# Redesigning a Nanobody Against a DUF771 Domain-Containing Protein

The target is a DUF771 domain-containing protein from Lactobacillaceae.

Target sequence: MKQTIKFTTEVVIPPDKILIDSSEYEELLSDQLAGRWWNLKEVKQRTGHDANWLKDNILLVPKFRKQLDAENGGPVFYPGISGRDYQFEPVQFGKFLEVWFPVIFKELKSK

Starting nanobody, numbered sequentially along the chain: EVQLVESGGGLVQAGGSLRLSCVASGITIRNNGMAWYRQPPGNERDWVATIYLGTEMEADSVKGRFTVSRDNAKNTLYLQMNSLEPEDTATYYCWDADNKIWGQGTLVTVSS

Backbone model:
């Protein structure tokens, strides 16, 4: 006669983490690596900040632009005179935001 | 095991200088967002400086006096503190933004 014991346990997910399937995670990474860059509208949706805020606090700040500009190997295409829109490589730009947003918001609140 | 270990704290007179070090082990910090925070006695932990790749930023309260840097070959983050004031007295912590880990802290006491 086969015996089994079943119990229920609780696993706490930290508030800054989520659970997803590994295959779903790999699909998200693959979509980003397929050469699909974000435009300003998509960045606004993901960050909650409009184009003027992004320009004033990030894109046109000289020390950030050196790192961000695709002409220097960075993840942002700056359109210049051509009238094209900004383009953002989502993996590297996302990491830039993760590092710098807490600092930028802290400095803004201190004013 | 992943660790950040700060050193270089101590007692210094106002106007003096100290250099803090944060040695990382178990991870490579070259491509990580790395930062210094400080916690004055009885107060919250405050941001001091951040370095990510080729960009550095220091808090306005320490701008011009403190400089964050790193040596990728030694896997070490530095904070050069000049023109120290009694208000700089705090425990200074190293933070790795990519791995979300803190060091143990090193105490800096600035006497008048």
């Amino acid at each position: 006669m086969k015996q089994t014991i079943k119990f229920t346990t609780e696993v706490v997910i930290p508030p800054d983490k989520i659970l997803i399937d590994s295959s779903e995670y790999e699909e998200l990474l693959s979509d980003q690596l397929a050469g699909r860059w974000w435009n300003l509208k998509e960045v606004k949706q993901r960050t909650g900040h409009d184009a003027n805020w992004l320009k004033d606090n990030i894109l046109l700040v000289p020390k950030f632009r050196k790192q961000l500009d695709a002409e220097n190997g960075g993840p942002v295409f700056y359109p210049g005179i051509s009238g094209r829109d900004y383009q953002f490589e989502p993996v590297q730009f996302g990491k830039f935001l993760e590092v710098w947003f807490p600092v930028i918001f802290k400095e803004l609140k201190s004013k | 095991e992943v660790q950040l270990v700060e050193s270089g704290g101590g007692l210094v007179q106002a106007g003096g200088s100290l250099r803090l070090s944060c040695v990382a082990s178990g991870i490579t910090i070259r491509n990580n967002g790395m930062a210094w925070y400080r916690q004055p006695p009885g107060n919250e932990r405050d941001w001091v400086a951040t370095i990510y790749l080729g960009t550095e930023m220091e808090a306005d309260s320490v701008k011009g006096r403190f400089t964050v840097s790193r040596d990728n070959a030694k896997n070490t983050l530095y904070l050069q503190m000049n023109s120290l004031e009694p208000e700089d007295t705090a425990t200074y912590y190293c933070w790795d933004a990519d791995n979300k880990i803190w060091g143990q802290g090193t105490l800096v006491t600035v006497s008048s």

Every structure and every effect described here was computed, by comparing how a structure prediction model rates each interface, and none was measured.

## G33K + L53E + T55V + E56R

The first mutant changes one CDR1 residue and three in CDR2. In the starting nanobody, Gly33 grazes the target's Val99 and Leu53 lies against its Gln67. Thr55 hydrogen-bonds to the backbone of Lys63 and to Gln67, and also rests on Lys63, Phe64 and Trp100. Glu56 lightly touches Lys63 and Trp100.

Predicted binding is sharply reduced, and the starting design remains the incumbent. The model finds no reliable placement for the mutant, so its new contacts cannot be read. One likely factor is that valine has no hydroxyl with which to replace threonine's hydrogen bonds.

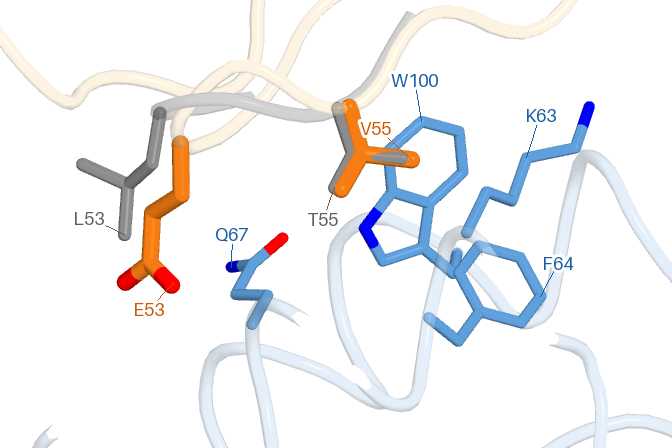
T55V and L53E modelled onto the earlier pose near target residues Lys63, Phe64, Gln67 and Trp100, with the old side chains gray, the new ones orange and the target blue. Dashes in these pictures mark polar contacts in a single prediction; only those that persist from model to model count as bonds in the text.

## D98I

This single swap is in CDR3, where the binder's Asp98 forms a salt bridge with the target's Lys95.

The mutant is predicted to bind better than the incumbent and replaces it, so Ile98 is carried forward. The salt bridge is gone. Ile98 instead lies against the target's Lys95 and Val99, and the neighboring binder residue Ala97 now meets Val99 too. Because nothing else changed, the gain belongs to this swap. Nonpolar contact with Val99 probably outweighs the lost charge pair.

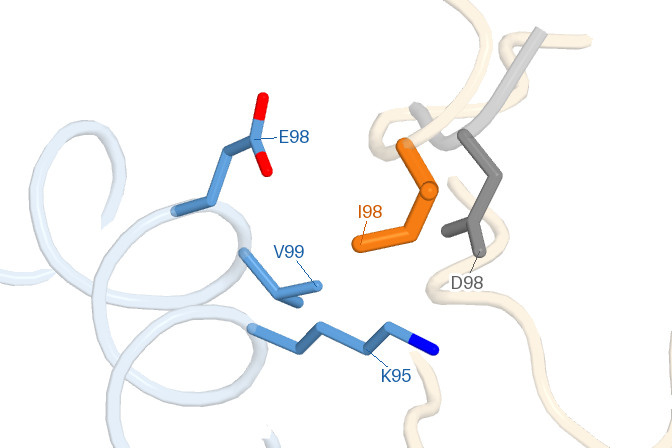
D98I beside target residues Lys95, Glu98 and Val99.

## G33E + T55R + A59I + A97K

Here the swaps span all three CDRs. Gly33 grazes the target's Val99, and Ala97 in CDR3 rests on the same residue. In CDR2, Thr55 keeps its hydrogen bonds to Gln67 and the Lys63 backbone, along with its packing on Lys63, Phe64 and Trp100, while Ala59 just reaches Glu107.

The mutant is far less likely to bind, by the model, and the incumbent stands. No dependable pose emerges to show what the new side chains touch. Arginine at 55 would bring positive charge close to the target's Lys63, a plausible source of repulsion, though the four effects cannot be separated.

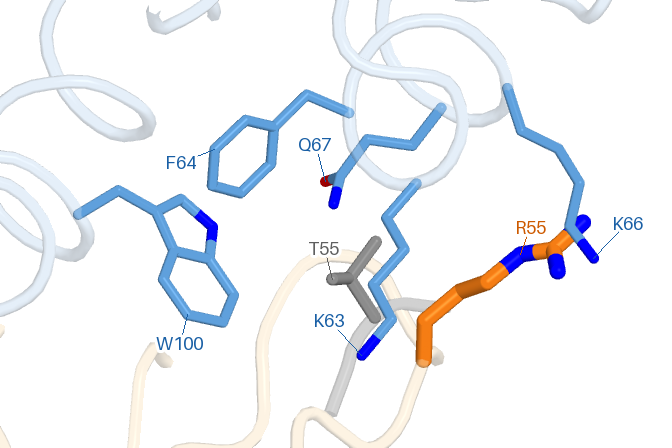
T55R modelled onto the earlier pose near target residues Lys63, Phe64, Lys66, Gln67 and Trp100.

## G33R + Y52D + T55S + I98L

Gly33 and Thr55 change again, with the contacts just described. Tyr52, in CDR2, lies against the target's Phe96, Val99 and Trp100. Ile98, in CDR3, covers Lys95 and Val99.

These swaps together are predicted to weaken binding severely, leaving the incumbent in place. Once more the modelled complex is too uncertain to yield contacts. Aspartate at 52 probably suits this patch poorly, since it puts a charge where an aromatic ring met mostly nonpolar side chains.

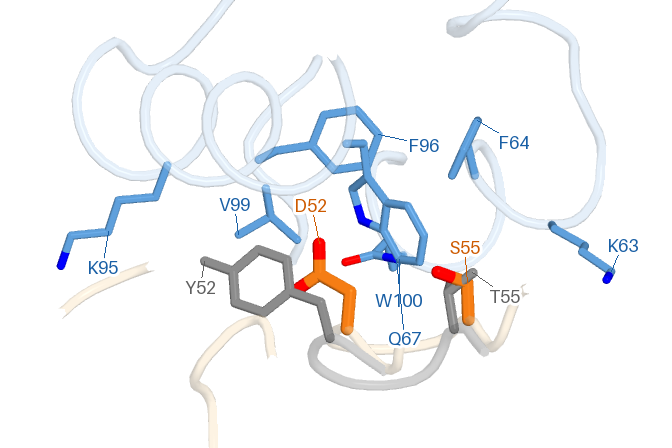
Y52D and T55S modelled onto the earlier pose near target residues Lys63, Phe64, Gln67, Lys95, Phe96, Val99 and Trp100.

## Y52Q + E56V + M57A + A97V

Three swaps fall in CDR2 and one in CDR3. Tyr52 rests on the target's Phe96, Val99 and Trp100, Glu56 skims Lys63, and Met57 packs against Phe64, Trp100 and Val103. Ala97 touches Val99.

Predicted binding is greatly improved, and all four swaps join Ile98 in the new incumbent. Gln52 now hydrogen-bonds to the target's Gln67 and Trp100 while still lying on Val99 and Trp100. Val97 reaches Glu98 as well as Val99, whereas Ala57 keeps only Trp100. Elsewhere, the binder's Asp60 no longer sits near the like-charged Glu107. Glutamine's new hydrogen bonds may contribute, but no single swap can claim the gain.

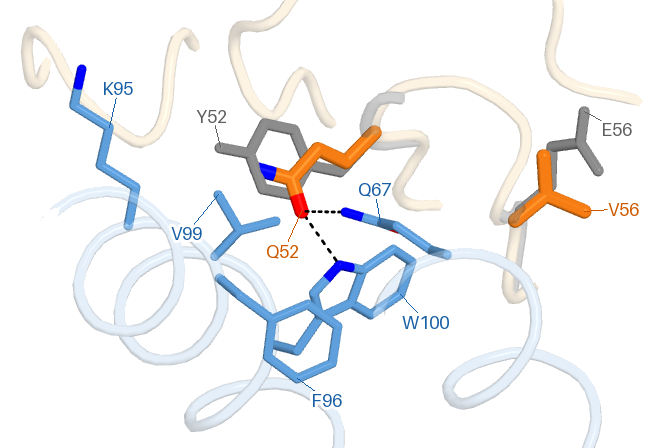
Y52Q and E56V near target residues Gln67, Lys95, Phe96, Val99 and Trp100.

## G33P + T55L + V56P + K100L

Gly33 still grazes the target's Val99. Thr55 hydrogen-bonds to Gln67 and packs on Lys63, Phe64 and Trp100, while Val56 lightly meets Lys63 and Trp100. In CDR3, Lys100 forms a salt bridge with the target's Glu98.

The combination is expected to reduce affinity by a wide margin, so the incumbent is unchanged. Its interface cannot be modelled with any assurance. Leucine at 100 has no charge to pair with Glu98, which is one probable cost among four simultaneous changes.

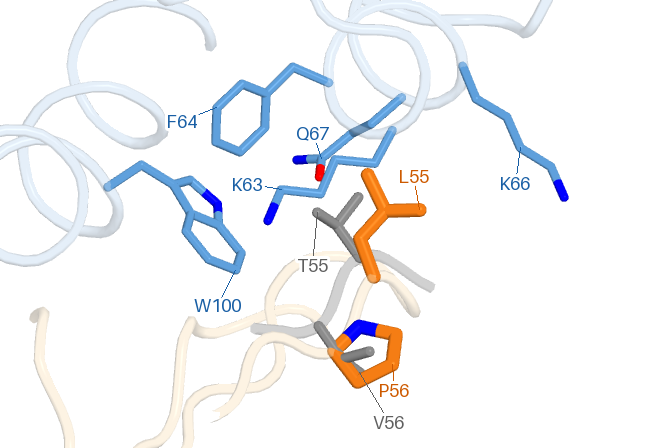
T55L and V56P modelled onto the earlier pose near target residues Lys63, Phe64, Lys66, Gln67 and Trp100.

## L53V + V56S + A57E + I98L

In CDR2, Leu53 rests on the target's Gln67, Val56 brushes Lys63 and Trp100, and Ala57 sits against Trp100. Ile98, in CDR3, lies along Lys95, Glu98 and Val99.

By the model, this mutant is much less likely to bind than the incumbent, which is retained. The prediction does not settle on a pose. A57E may be a burden, as it places a charged side chain where a small nonpolar one met Trp100.

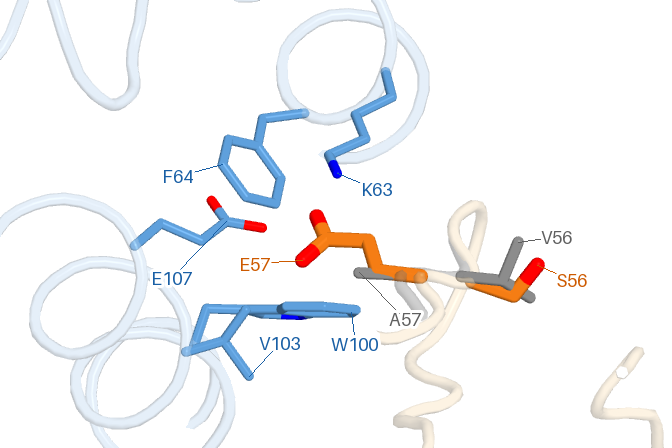
A57E and V56S modelled onto the earlier pose near target residues Lys63, Phe64, Trp100, Val103 and Glu107.

## G33M + T50I + L53F + V56L

The CDR1 residue Gly33 lightly touches the target's Val99. The other three swaps are in CDR2: Thr50 packs on Trp100 and Val103, Leu53 on Gln67, and Val56 makes slight contact with Lys63 and Trp100.

Predicted binding falls steeply, and the incumbent holds. No trustworthy set of contacts is available. Methionine is far larger than glycine, so crowding near Val99 is possible, but the contacts cannot confirm it.

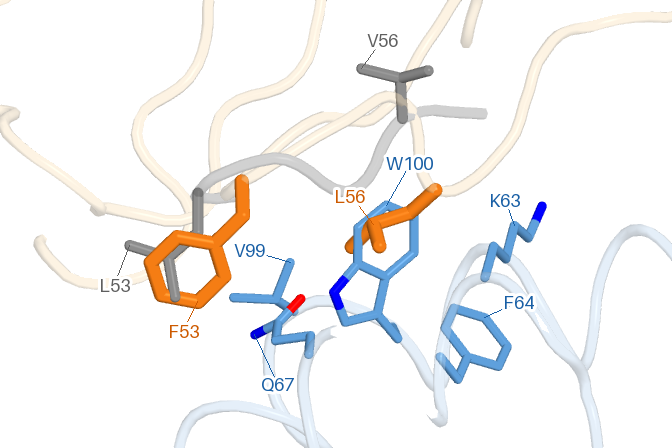
L53F and V56L modelled onto the earlier pose near target residues Lys63, Phe64, Gln67, Val99 and Trp100.

## T55I + V56Y + A57V + V97L

Three adjacent CDR2 residues change with one in CDR3. Thr55 hydrogen-bonds to the target's Gln67 and packs on Lys63, Phe64 and Trp100. Val56 skims Lys63 and Trp100, Ala57 rests on Trp100, and Val97 contacts Glu98 and Val99.

The mutant is predicted to bind far more weakly than the incumbent, which survives. The model cannot place it firmly. All four new side chains are larger than the old ones, so the added bulk may be hard to accommodate.

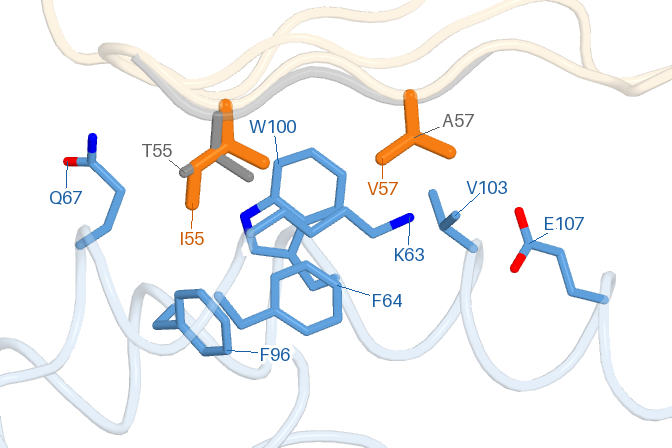
T55I and A57V near target residues Lys63, Phe64, Gln67, Phe96, Trp100, Val103 and Glu107.

## R30I

This lone swap is in CDR1, where the binder's Arg30 has no steady contact with the target.

Predicted binding is essentially unchanged, and the incumbent keeps Arg30. Ile30 makes no steady contact either, which fits the flat result: with no partner here, even losing a positive charge appears to matter little.

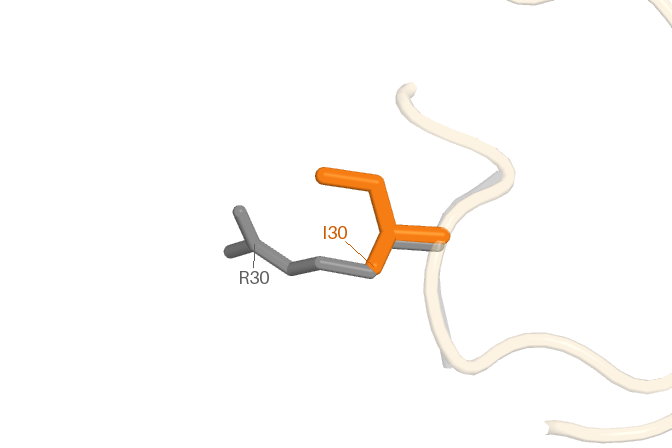
R30I, with no target residue close enough to be drawn.

## Q52F + T55L + V56Y + A57Q

All four swaps are in CDR2. Gln52 hydrogen-bonds to the target's Gln67 and Trp100 and packs on Val99 and Trp100. Thr55 also hydrogen-bonds to Gln67 while resting on Lys63, Phe64 and Trp100. Val56 grazes Lys63 and Trp100, and Ala57 lies against Trp100.

This set is predicted to impair binding badly, so the incumbent remains. Phe52 packs on Lys95, Val99 and Trp100, and Leu55 keeps its predecessor's packing, but neither can hydrogen-bond to Gln67 through its side chain. Gln57 gains hydrogen bonds to Lys63 and Glu107. Those additions evidently do not rescue the mutant; the lost polar contacts with Gln67 may be part of the reason.

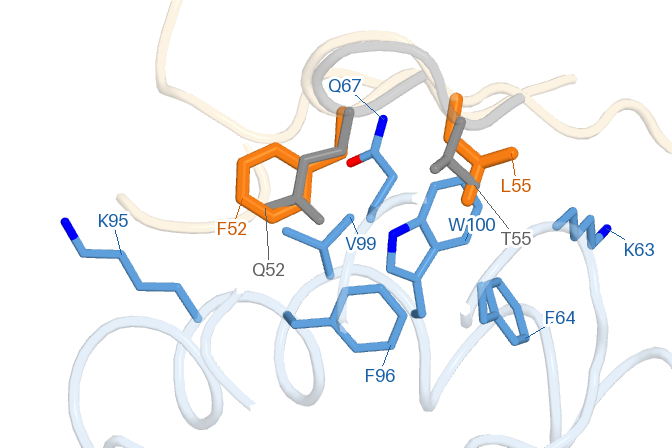
Q52F and T55L near target residues Lys63, Phe64, Gln67, Lys95, Phe96, Val99 and Trp100.

## L53V + T55R + A57V + I98L

In CDR2, Leu53 meets the target's Gln67, Thr55 hydrogen-bonds to Gln67 and packs on Lys63, Phe64 and Trp100, and Ala57 touches Trp100. In CDR3, Ile98 covers Lys95, Glu98 and Val99.

Affinity is expected to drop heavily, and nothing is carried forward. The new interface is not resolved. Arginine at 55 would again bring positive charge near Lys63, which may hurt. I98L is harder to judge, since both residues are nonpolar and similar in size.

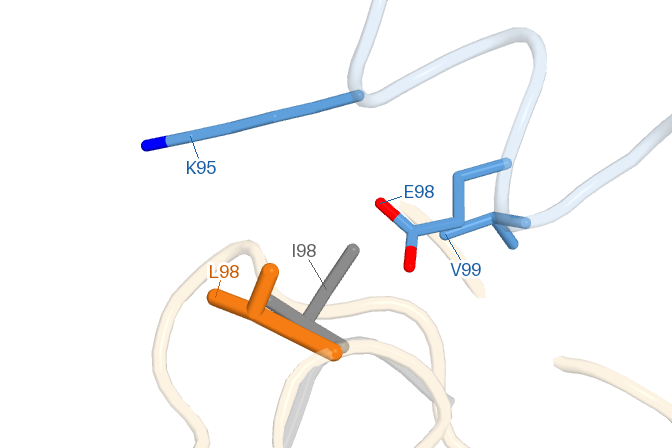
I98L modelled onto the earlier pose near target residues Lys95, Glu98 and Val99.

## L53F + V97N + I98P + K100N

Leu53, in CDR2, rests on the target's Gln67. The rest are in CDR3: Val97 packs on Glu98 and Val99, Ile98 on Lys95, Glu98 and Val99, and Lys100 holds its salt bridge to Glu98.

The model rates this mutant as much less likely to bind, and the incumbent persists. It offers no secure view of the altered loop. Asparagine at 100 is uncharged, so the salt bridge to Glu98 cannot form, a likely but unisolated loss.

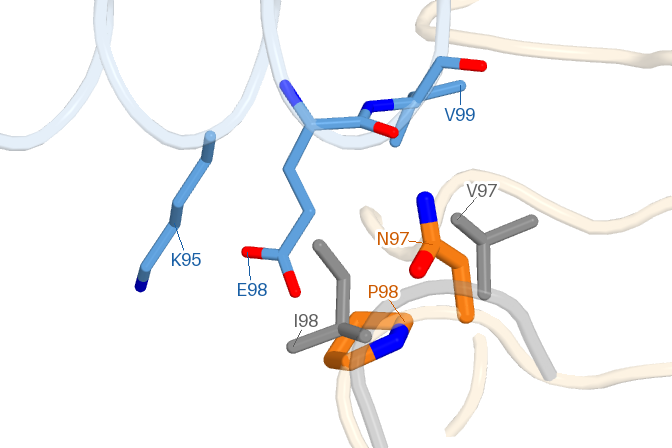
V97N and I98P modelled onto the earlier pose near target residues Lys95, Glu98 and Val99.

## L53G + V56L + V97A + K100R

Leu53 packs on the target's Gln67 and Val56 lightly touches Lys63 and Trp100, both from CDR2. In CDR3, Val97 lies on Glu98 and Val99, and Lys100 pairs with Glu98.

Predicted binding is strongly reduced, and the incumbent is kept. The pose is again too doubtful to interpret. Arginine preserves the positive charge at 100, so charge loss there is not the explanation. Glycine at 53 has no side chain to cover Gln67, which may contribute.

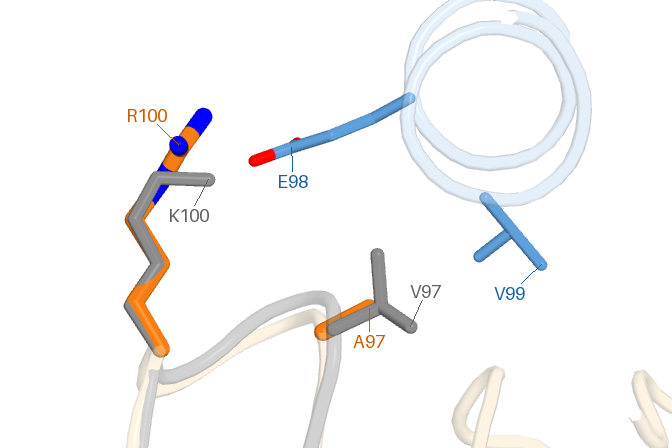
V97A and K100R modelled onto the earlier pose near target residues Glu98 and Val99.

## T50S + L53Q + I98Y + K100H

Two CDR2 and two CDR3 residues change. Thr50 contacts the target's Trp100 and Val103, and Leu53 contacts Gln67. Ile98 spans Lys95, Glu98 and Val99, while Lys100 forms its salt bridge with Glu98.

These swaps are predicted to weaken binding by a large amount, so the incumbent stays. Ser50 loses Val103, Gln53 retains Gln67, and Tyr98 loses Glu98. His100 only skims Glu98, and the binder's unchanged Gln52 loses its hydrogen bond to Gln67. Histidine is mostly uncharged at neutral pH, so a weaker pairing with Glu98 is a reasonable partial explanation.

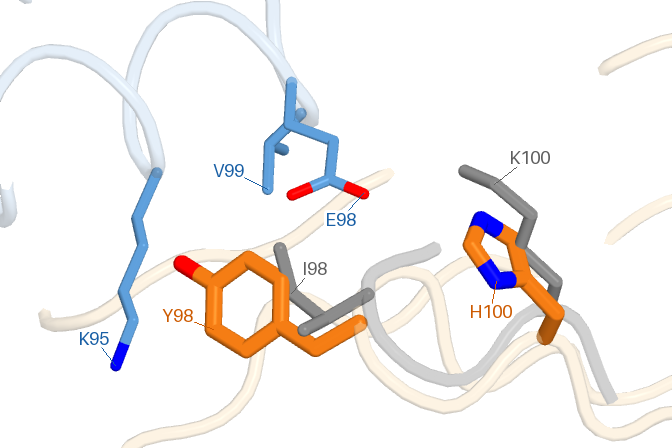
I98Y and K100H near target residues Lys95, Glu98 and Val99.

## R30I + N32A + L53H + G54E

Arg30 and Asn32, in CDR1, have no steady target contact, nor does Gly54 in CDR2. Its neighbor Leu53 rests on the target's Gln67.

The mutant is predicted to improve binding and becomes the incumbent, carrying all four swaps forward. Ile30 and Ala32 remain without steady contacts. His53 still packs on Gln67, and Glu54 now lightly touches Lys66. Opposite charges at that new contact may help, but the effects of L53H, G54E and N32A are not separated.

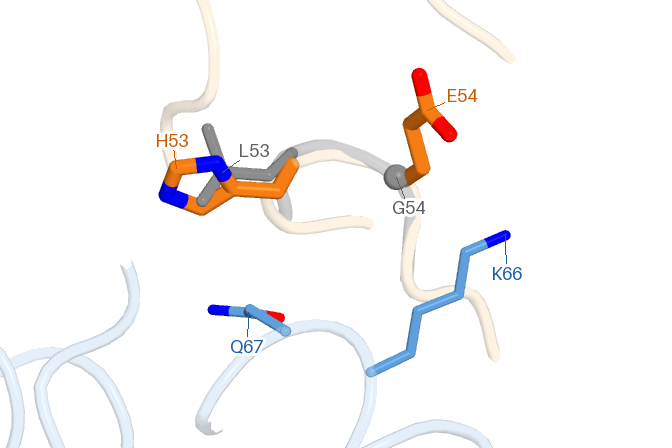
L53H and G54E near target residues Lys66 and Gln67.

## G33K + T50I + V97A + K100R

Gly33, in CDR1, grazes the target's Val99. Thr50, in CDR2, packs on Trp100 and Val103. In CDR3, Val97 lies against Glu98 and Val99, and Lys100 forms a salt bridge with Glu98.

Predicted binding is much poorer, and the incumbent is not displaced. No convincing pose supports a contact-by-contact account. Lysine at 33 would put a long, charged side chain near nonpolar Val99, one possible problem among the four.

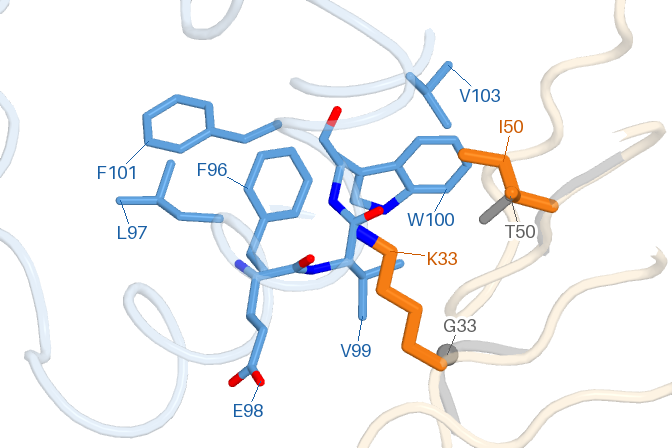
T50I and G33K modelled onto the earlier pose near target residues Phe96, Leu97, Glu98, Val99, Trp100, Phe101 and Val103.

## The Best Design

The best design overall is the R30I + N32A + L53H + G54E mutant, which also carries Y52Q, E56V, M57A, A97V and D98I. It is predicted to bind far better than the starting nanobody.

Best nanobody sequence: EVQLVESGGGLVQAGGSLRLSCVASGITIINAGMAWYRQPPGNERDWVATIQHETVAEADSVKGRFTVSRDNAKNTLYLQMNSLEPEDTATYYCWDVINKIWGQGTLVTVSS

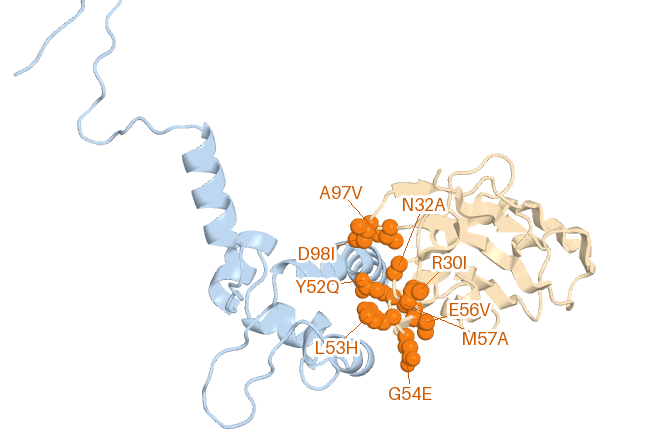
The whole complex, with the target pale blue, the binder pale orange and the side chains that differ from the start shown as orange spheres.

## What This Target Wants From a Binder

The predictions favor a CDR3 that offers nonpolar side chains at 97 and 98 and a positive charge at 100. The clearest lesson is Ile98, whose benefit over aspartate was isolated; it lies along the target's Lys95, Glu98 and Val99. Val97 adds contact with Glu98 and Val99, and Lys100 pairs with Glu98. Arginine at 100 keeps that charge, yet appears only in failing combinations, so charge alone may not suffice.

In CDR2, the favored pattern mixes polar and small side chains. Gln52 and Thr55 both hydrogen-bond to the target's Gln67 while packing on Trp100. Thr50 and Ala57 also meet Trp100, and His53 covers Gln67. Every tested replacement of Thr55 accompanies a large predicted loss, even serine, which keeps the hydroxyl, but always alongside other swaps.

The predictions advise caution with larger residues at 33 and 57, charge at 52, and positive charge at 55 near Lys63. These warnings remain tentative because none of those swaps was tested alone. Position 30 appears tolerant, with little predicted effect from exchanging arginine for isoleucine.